# Shaping a helical minibinder against a DUF1360 protein

A bulky tryptophan, flanked in the sequence by nearby cysteines, stands out in this binding site. It belongs to our target, a DUF1360 domain-containing protein from Pseudonocardiaceae, possibly represented here by just one domain. Facing it is a 78-residue minibinder with two helices.

Target sequence: MKLETAIRAAGAAARLTRLVALDSLLDVPRSKVEIWANTRKHGENYSAEQAENDPHPIAKLITCTWCSGFWVSAAVAASAHAFGDRRMWKVAADAFGLSFLASVLVNRTND

Starting binder: SQKLKKLQKKLAQKFDDIQFKLIIILIIQHTGKGPEAKIIIKSLINEIIKLMKEMNELEKEYKRERFKDLKAKIKAAQ

Folding the sequences together gives this model.
């Protein structure tokens, strides 16, 4: 994989992982999916300990940055390998990568 | 809710810092040569490990606060 494609993939993966696990934009749908999944596994009145120690795999995936980060990165790396020379892939990856860099800059100005 | 948003922002900041340092390591691995590049990469890895430990502790607190908030919202909706 060329360095240019790898940088695009890394930036895009970082932005997508953050979107899935940490961005406040998705707080409501993330919460609904998490509750649905843990309710299905443990029942409607599940405890914090059950959710923390034995979460439903879907709930774990969307709330754990390292868990979602691994799968997002694998998917992005696979797409980069298969389609990294394609214009549409480069445009999509650049959009997410620029959003990631903007986030880094905003974080530094707020610190 | 306000505490939850603060924790979420802190987690996002540490995550962004870690990912940016990983991209820098990627660039150095491709372009850098010799022992100087290796020293810089090792320093960045050490910083990333420290940030990961800090993020893991924040994530534990964030998940507990998130669960309390979610349960309250579900109960109020019922």
């Amino acid at each position: 994989m060329k360095l240019e494609t790898a940088i695009r993939a890394a930036g895009a993966a970082a932005r997508l992982t953050r979107l899935v696990a940490l961005d406040s934009l998705l707080d409501v749908p993330r919460s609904k999916v998490e509750i649905w999944a843990n309710t299905r596994k443990h029942g409607e009145n599940y405890s914090a300990e059950q959710a923390e120690n034995d979460p439903h795999p879907i709930a774990k995936l969307i709330t754990c940055t390292w868990c979602s980060g691994f799968w997002v990165s694998a998917a992005v790396a696979a797409s980069a390998h298969a389609f990294g020379d394609r214009r549409m892939w480069k445009v999509a990856a650049d959009a997410f990568g620029l959003s990631f860099l903007a986030s880094v800059l905003v974080n530094r100005t707020n610190d | 809710s306000q505490k939850l948003k603060k924790l979420q922002k802190k987690l996002a900041q540490k995550f962004d810092d870690i990912q940016f340092k990983l991209i820098i390591i990627l660039i150095i691995q491709h372009t850098g040569k010799g022992p100087e590049a290796k020293i810089i990469i090792k320093s960045l890895i050490n910083e990333i490990i420290k940030l990961m430990k800090e993020m893991n502790e924040l994530e534990k607190e964030y998940k507990r606060e998130r669960f309390k908030d979610l349960k309250a919202k579900i109960k109020a909706a019922q």

Every structure here, and every gain, loss or tie, is a computational estimate rather than a measurement. Each design makes swaps in the binder and is compared with the parent sequence, the best one so far.

## Design 1

Swapping Asp16 to Asn, Leu26 to Gly and Lys71 to Arg underperforms in silico. No reliable binding pose emerges, so only the old contacts offer clues. On the first helix, Asp16 forms a salt bridge with target Arg18, and Leu26 rests on target Ala6 and Ile7. Asparagine removes the charge, while glycine removes the packing and tends to loosen helices. Either could matter.

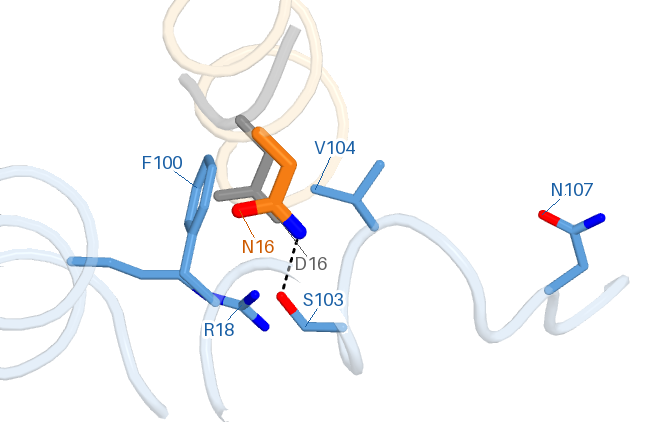
Asp16 to Asn beside target Arg18, Phe100, Ser103 and Asn107, with the old side chain gray, the new one orange and target residues blue. The close-ups each come from a single predicted structure, whose polar contacts are dashed; a bond that most other predictions lack is treated as absent in the text.

## Design 2

With Gln13 to Ser, Ile23 to Tyr and Lys71 to Val, the design underperforms in silico. Its placement is uncertain. In the parent sequence, Gln13 leans on target Asn107, and Ile23 sits against target Ala10 and Phe100. A rigid tyrosine ring may fit that spot poorly, though the other swaps could be responsible.

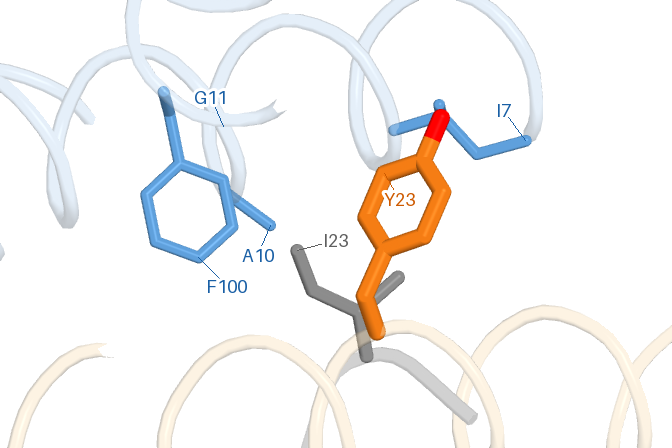
Ile23 to Tyr near target Ile7, Ala10 and Phe100.

## Design 3

Arg64 to Lys, Lys71 to Met and Ile74 to Lys, all on the second helix, together outperform the parent sequence in silico. Met71 settles on target Tyr46, which lysine only grazed. Lys74, replacing a residue with no steady contact, lies along target Ile35 and Glu44 and hydrogen bonds to the latter's backbone. Lys64 finds no steady partner, and binder Asn56 loses its hydrogen bond to target Trp66. The added grip on this target loop plausibly explains the gain, and all three swaps carry forward.

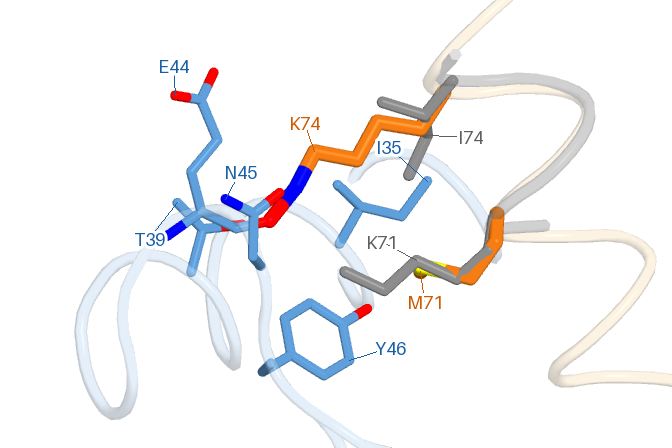
Ile74 to Lys and Lys71 to Met, with target Ile35, Glu44 and Tyr46.

## Design 4

Phe15 to Glu, Asp16 to Ser and Met71 to Leu underperform by a wide margin in silico. The model cannot settle on a complex. Phe15 normally covers target Ala14, Thr17, Arg18 and Leu22, a largely nonpolar surface where burying glutamate could be costly. Serine also gives up the salt bridge at binder position 16.

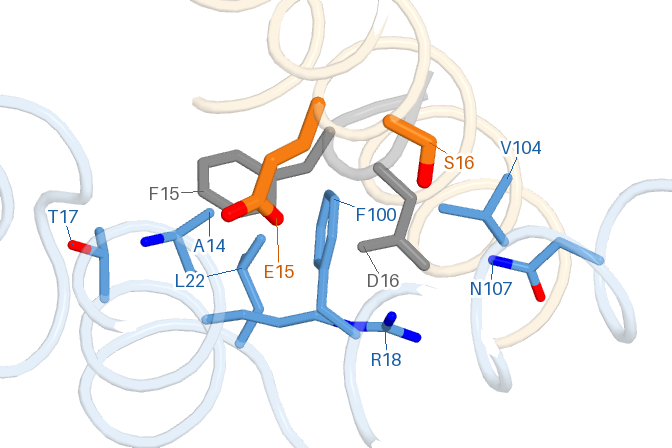
Phe15 to Glu and Asp16 to Ser among target Ala14, Arg18, Leu22 and Phe100.

## Design 5

The combination of Phe15 to Asn, Asp16 to Lys and Ile18 to Glu underperforms heavily in silico. There is no trustworthy pose to inspect. Lysine would bring a positive charge toward target Arg18, and glutamate replaces a hydrophobic side chain that lies against target Trp66. Both are plausible liabilities, as is losing the ring at binder position 15.

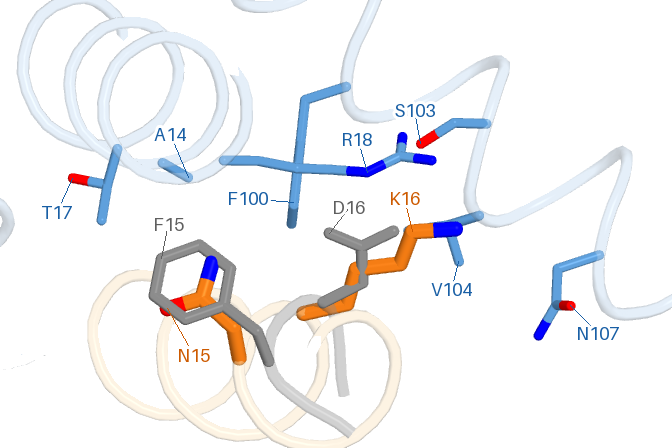
Asp16 to Lys and Phe15 to Asn near target Thr17, Arg18 and Phe100.

## Design 6

Here Ala12 to Met, Phe15 to Met and Phe20 to Gln lead to severe underperformance in silico. The docking is unresolved. Ala12 lies against target Arg18, perhaps with little room to grow. Phe20 covers target Phe100, Leu101 and Val104, a greasy patch that polar glutamine should suit less well.

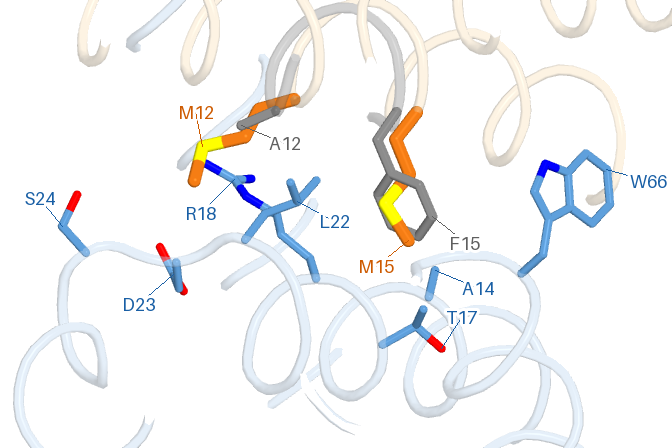
Phe15 to Met and Ala12 to Met, with target Ala14, Arg18 and Leu22.

## Design 7

Gln13 to Lys performs about level with the parent sequence in silico. Lysine rests on target Asn107 just as glutamine does, suggesting that either long side chain will serve. Binder Asp17 gains a salt bridge to target Arg108, while binder Phe20 slips off target Phe100. The swap is not kept.

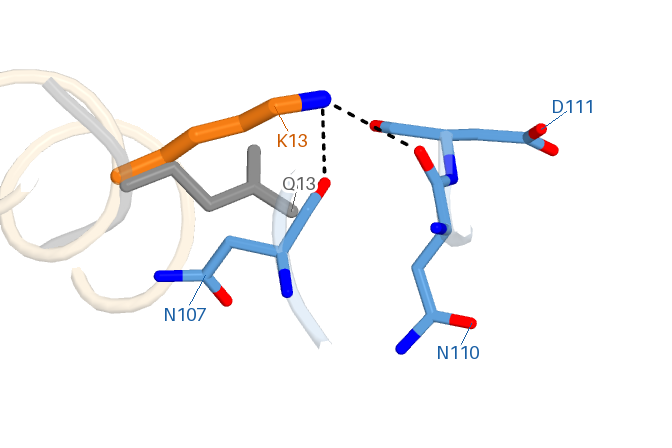
Gln13 to Lys beside target Asn107, Asn110 and Asp111.

## Design 8

Changing Phe15 to Val, Asp17 to Tyr and Phe67 to Tyr makes the design underperform in silico. No dependable pose results. Valine is small and a poor helix former, and Tyr17 removes an acid near target Arg108. Tyr67 adds a hydroxyl where phenylalanine meets target Tyr46, Ser47, Ala48 and Ala51. Their effects cannot be separated.

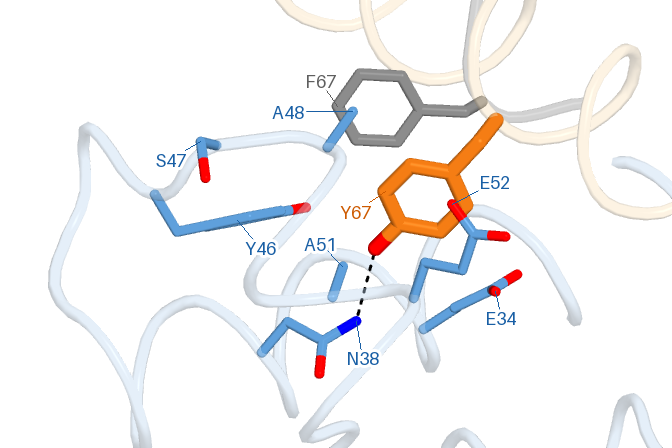
Phe67 to Tyr near target Tyr46, Ser47, Ala48 and Ala51.

## Design 9

Lys63 to Tyr makes little difference in silico. The tyrosine hydrogen bonds to the backbone of target Thr63, where lysine has no steady contact, and binder Lys74 shifts its packing from target Glu44 to Tyr46. The new bond brings no clear advantage here, so the parent sequence stays.

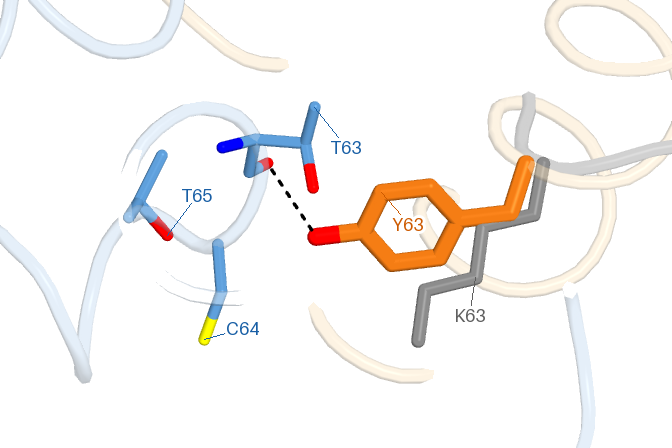
Lys63 to Tyr beside target Thr63, Cys64 and Thr65.

## Design 10

Asp16 to Glu, Asn56 to Phe and Leu70 to Asn roughly tie with the parent sequence in silico. Glutamate preserves the salt bridge to target Arg18 and the hydrogen bonds to target Ser103 and Asn107, suggesting that either acid fits. Asn70 trades packing on target Ser31 and Glu34 for hydrogen bonds, while Phe56 finds no lasting contact. None is retained.

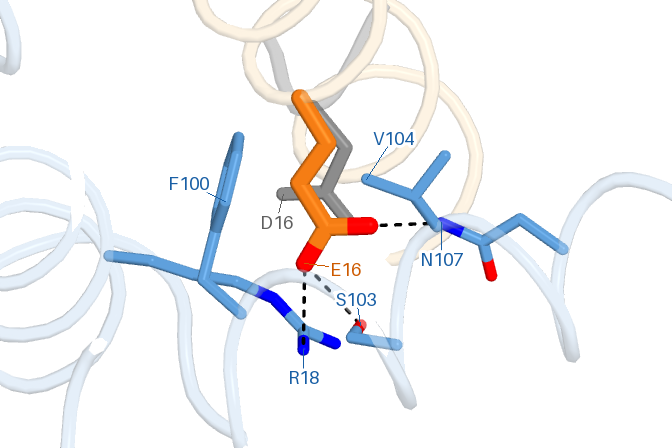
Asp16 to Glu with target Arg18, Phe100, Ser103 and Asn107.

## Design 11

With Gln19 to Trp, Ile27 to Trp and Lys74 to Arg, performance in silico is essentially unchanged. Trp19 extends glutamine's footprint to target Ala10 and Ala13, and Trp27 stays on target Ile7. Arg74 gains a salt bridge with target Glu44 but leaves target Ile35. The extra bulk is accommodated without evident reward, and the swaps are dropped.

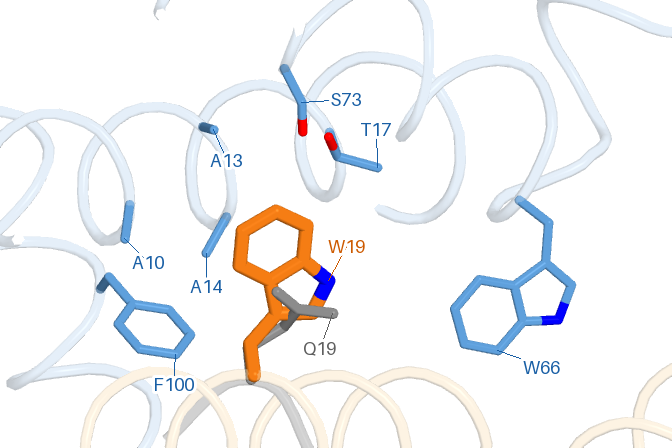
Gln19 to Trp beside target Ala10, Ala13, Ala14 and Phe100.

## Design 12

Phe15 to His, Leu26 to Met and Phe67 to Ala outperform the parent sequence in silico and carry forward. His15 keeps a flat ring against target Thr17 and Arg18, which the earlier replacements there could not offer. Met26 maintains the packing on target Ala6 and Ile7. Little Ala67 touches target Ala48 and Glu52, while binder Lys64 now reaches that glutamate and binder Arg66 packs on target Glu34 and Thr63. Removing a ring may let the second helix seat better, but no swap is tested alone.

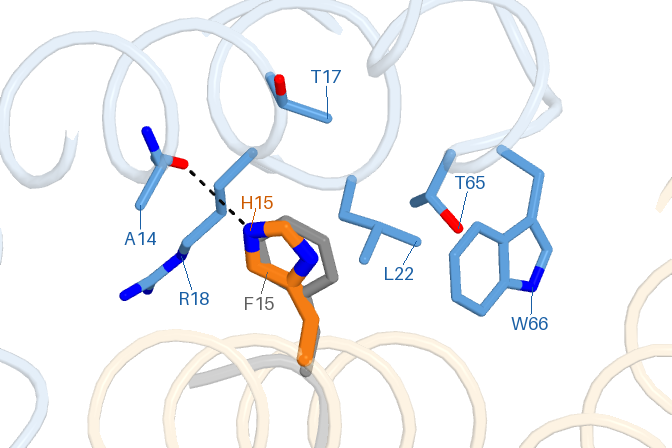
Phe15 to His near target Ala14, Thr17, Arg18 and Thr65.

## Design 13

On its own, Ile23 to Asp underperforms drastically in silico. The complex no longer takes a credible shape. Isoleucine packs against target Ala10, so aspartate probably forces a charge into a nonpolar spot with nothing to compensate it.

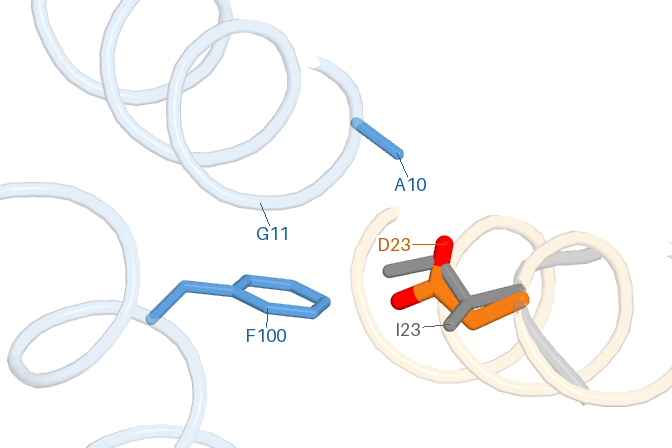
Ile23 to Asp with target Ala10, Gly11 and Phe100.

## Design 14

Lys63 to Tyr, applied to the current parent sequence, outperforms it in silico and is kept. Lysine only brushes target Glu52, whereas tyrosine both hydrogen bonds to the backbone of target Thr63 and packs against that residue. The packing is absent in design 9, so the swaps from design 12 may position the ring better. The gain comes even though binder Asp16 loses its hydrogen bond to target Asn107.

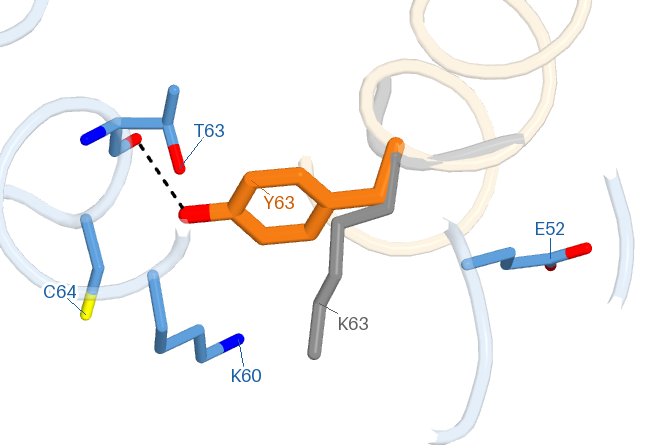
Lys63 to Tyr among target Glu52, Lys60, Thr63 and Cys64.

## Design 15

Swapping Lys9 to Arg is about neutral in silico. Neither side chain holds a steady target contact, and the charge is the same, so a tie is unsurprising. Lysine stays.

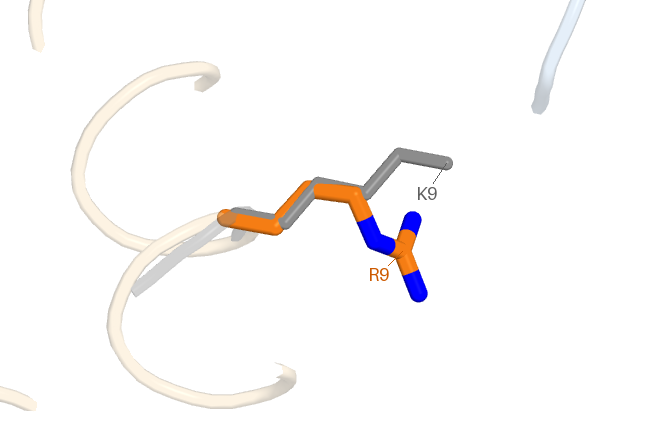
Lys9 to Arg, with no target residue near enough to draw.

## Design 16

Ala12 to Leu, Ile23 to Val and Met71 to Gln underperform sharply in silico. No convincing pose is found. Leucine may crowd target Arg18 and Leu22, valine shortens the reach toward target Ala10 and Phe100, and glutamine puts a polar tip where methionine meets target Tyr46 and Ala48. Any of these could contribute.

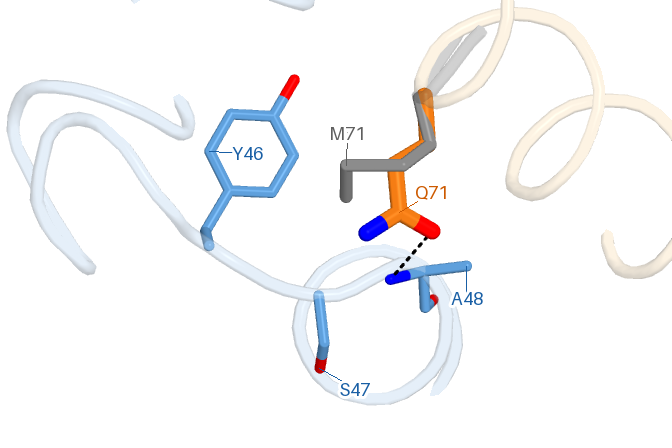
Met71 to Gln beside target Tyr46, Ser47 and Ala48.

## Design 17

The design with Lys5 to His, Asp17 to Glu and Ile23 to Met outperforms the parent sequence in silico and replaces it. Aspartate merely skims target Asn107, while the longer Glu17 forms a salt bridge with target Arg108. Flexible Met23 keeps the hydrophobic contact with target Ala10 and Phe100, and position 5 remains without a steady partner. The bridge may help, although a similar one in design 7 brings no net gain.

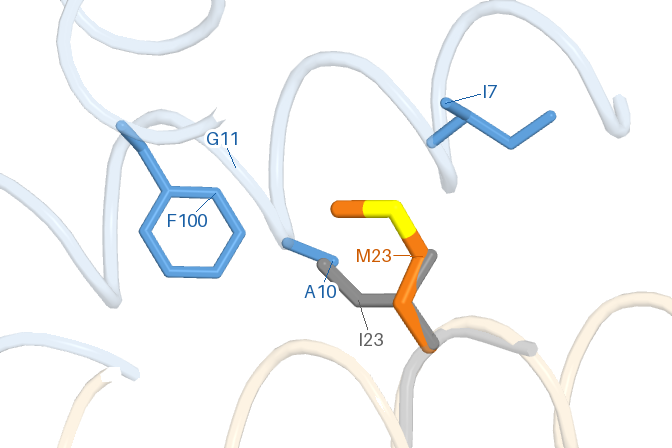
Ile23 to Met near target Ile7, Ala10 and Phe100.

## Design 18

Glu17 to Arg underperforms in silico. The salt bridge to target Arg108 disappears, the new arginine finds no steady contact, and binder Phe20 loses its packing on Arg108 too. This isolated charge reversal supports a preference for an acid here, and glutamate stays.

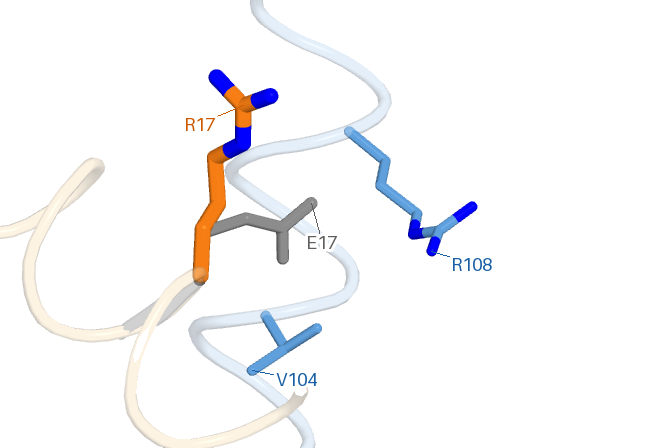
Glu17 to Arg with target Val104 and Arg108.

## What this target wants

The overall best is design 17, which carries the swaps of designs 3, 12 and 14 along with its own. It far outperforms the starting binder in silico, with a confidently predicted interface.

Final binder: SQKLHKLQKKLAQKHDEIQFKLMIIMIIQHTGKGPEAKIIIKSLINEIIKLMKEMNELEKEYYKERAKDLMAKKKAAQ

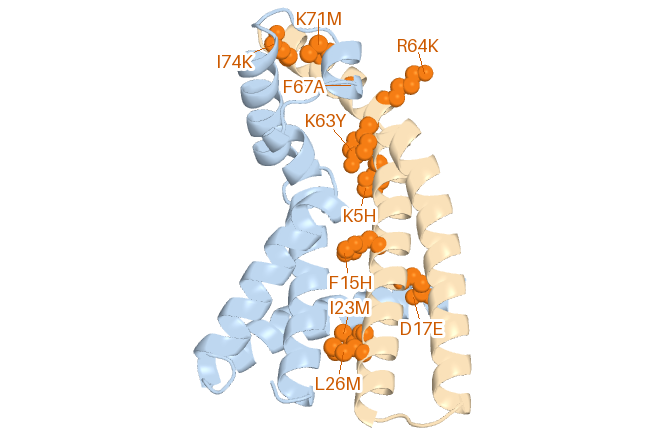
The final complex, with the target pale blue, the binder pale orange and side chains that differ from the start as orange spheres.

On the binder's first helix, the predictions favor a hydrophobic face: Phe20, Met23, Met26 and Ile27 cover the target's Ala6, Ile7, Ala10, Phe100, Leu101 and Val104. Acids at binder positions 16 and 17 pair with target Arg18 and Arg108. Small alanine at 12 and a ring at 15 also look preferable, though the evidence comes from combined swaps. In the final model, binder His15 hydrogen bonds to the backbone of target Ala14, and binder Ile18 and Met52 pack on target Trp66.

On the second helix, the models favor Tyr63 against target Thr63, in the company of a small Ala67. Binder Arg66 pairs with target Glu34, while binder Met71 and Lys74 use their long side chains to hold the target loop from Glu44 to Ser47.

The clearest things to avoid, by these predictions, are aspartate at binder position 23 and arginine at 17. Combined swaps also caution against removing the acid at 16, enlarging 12, or stripping the rings from 15 and 20.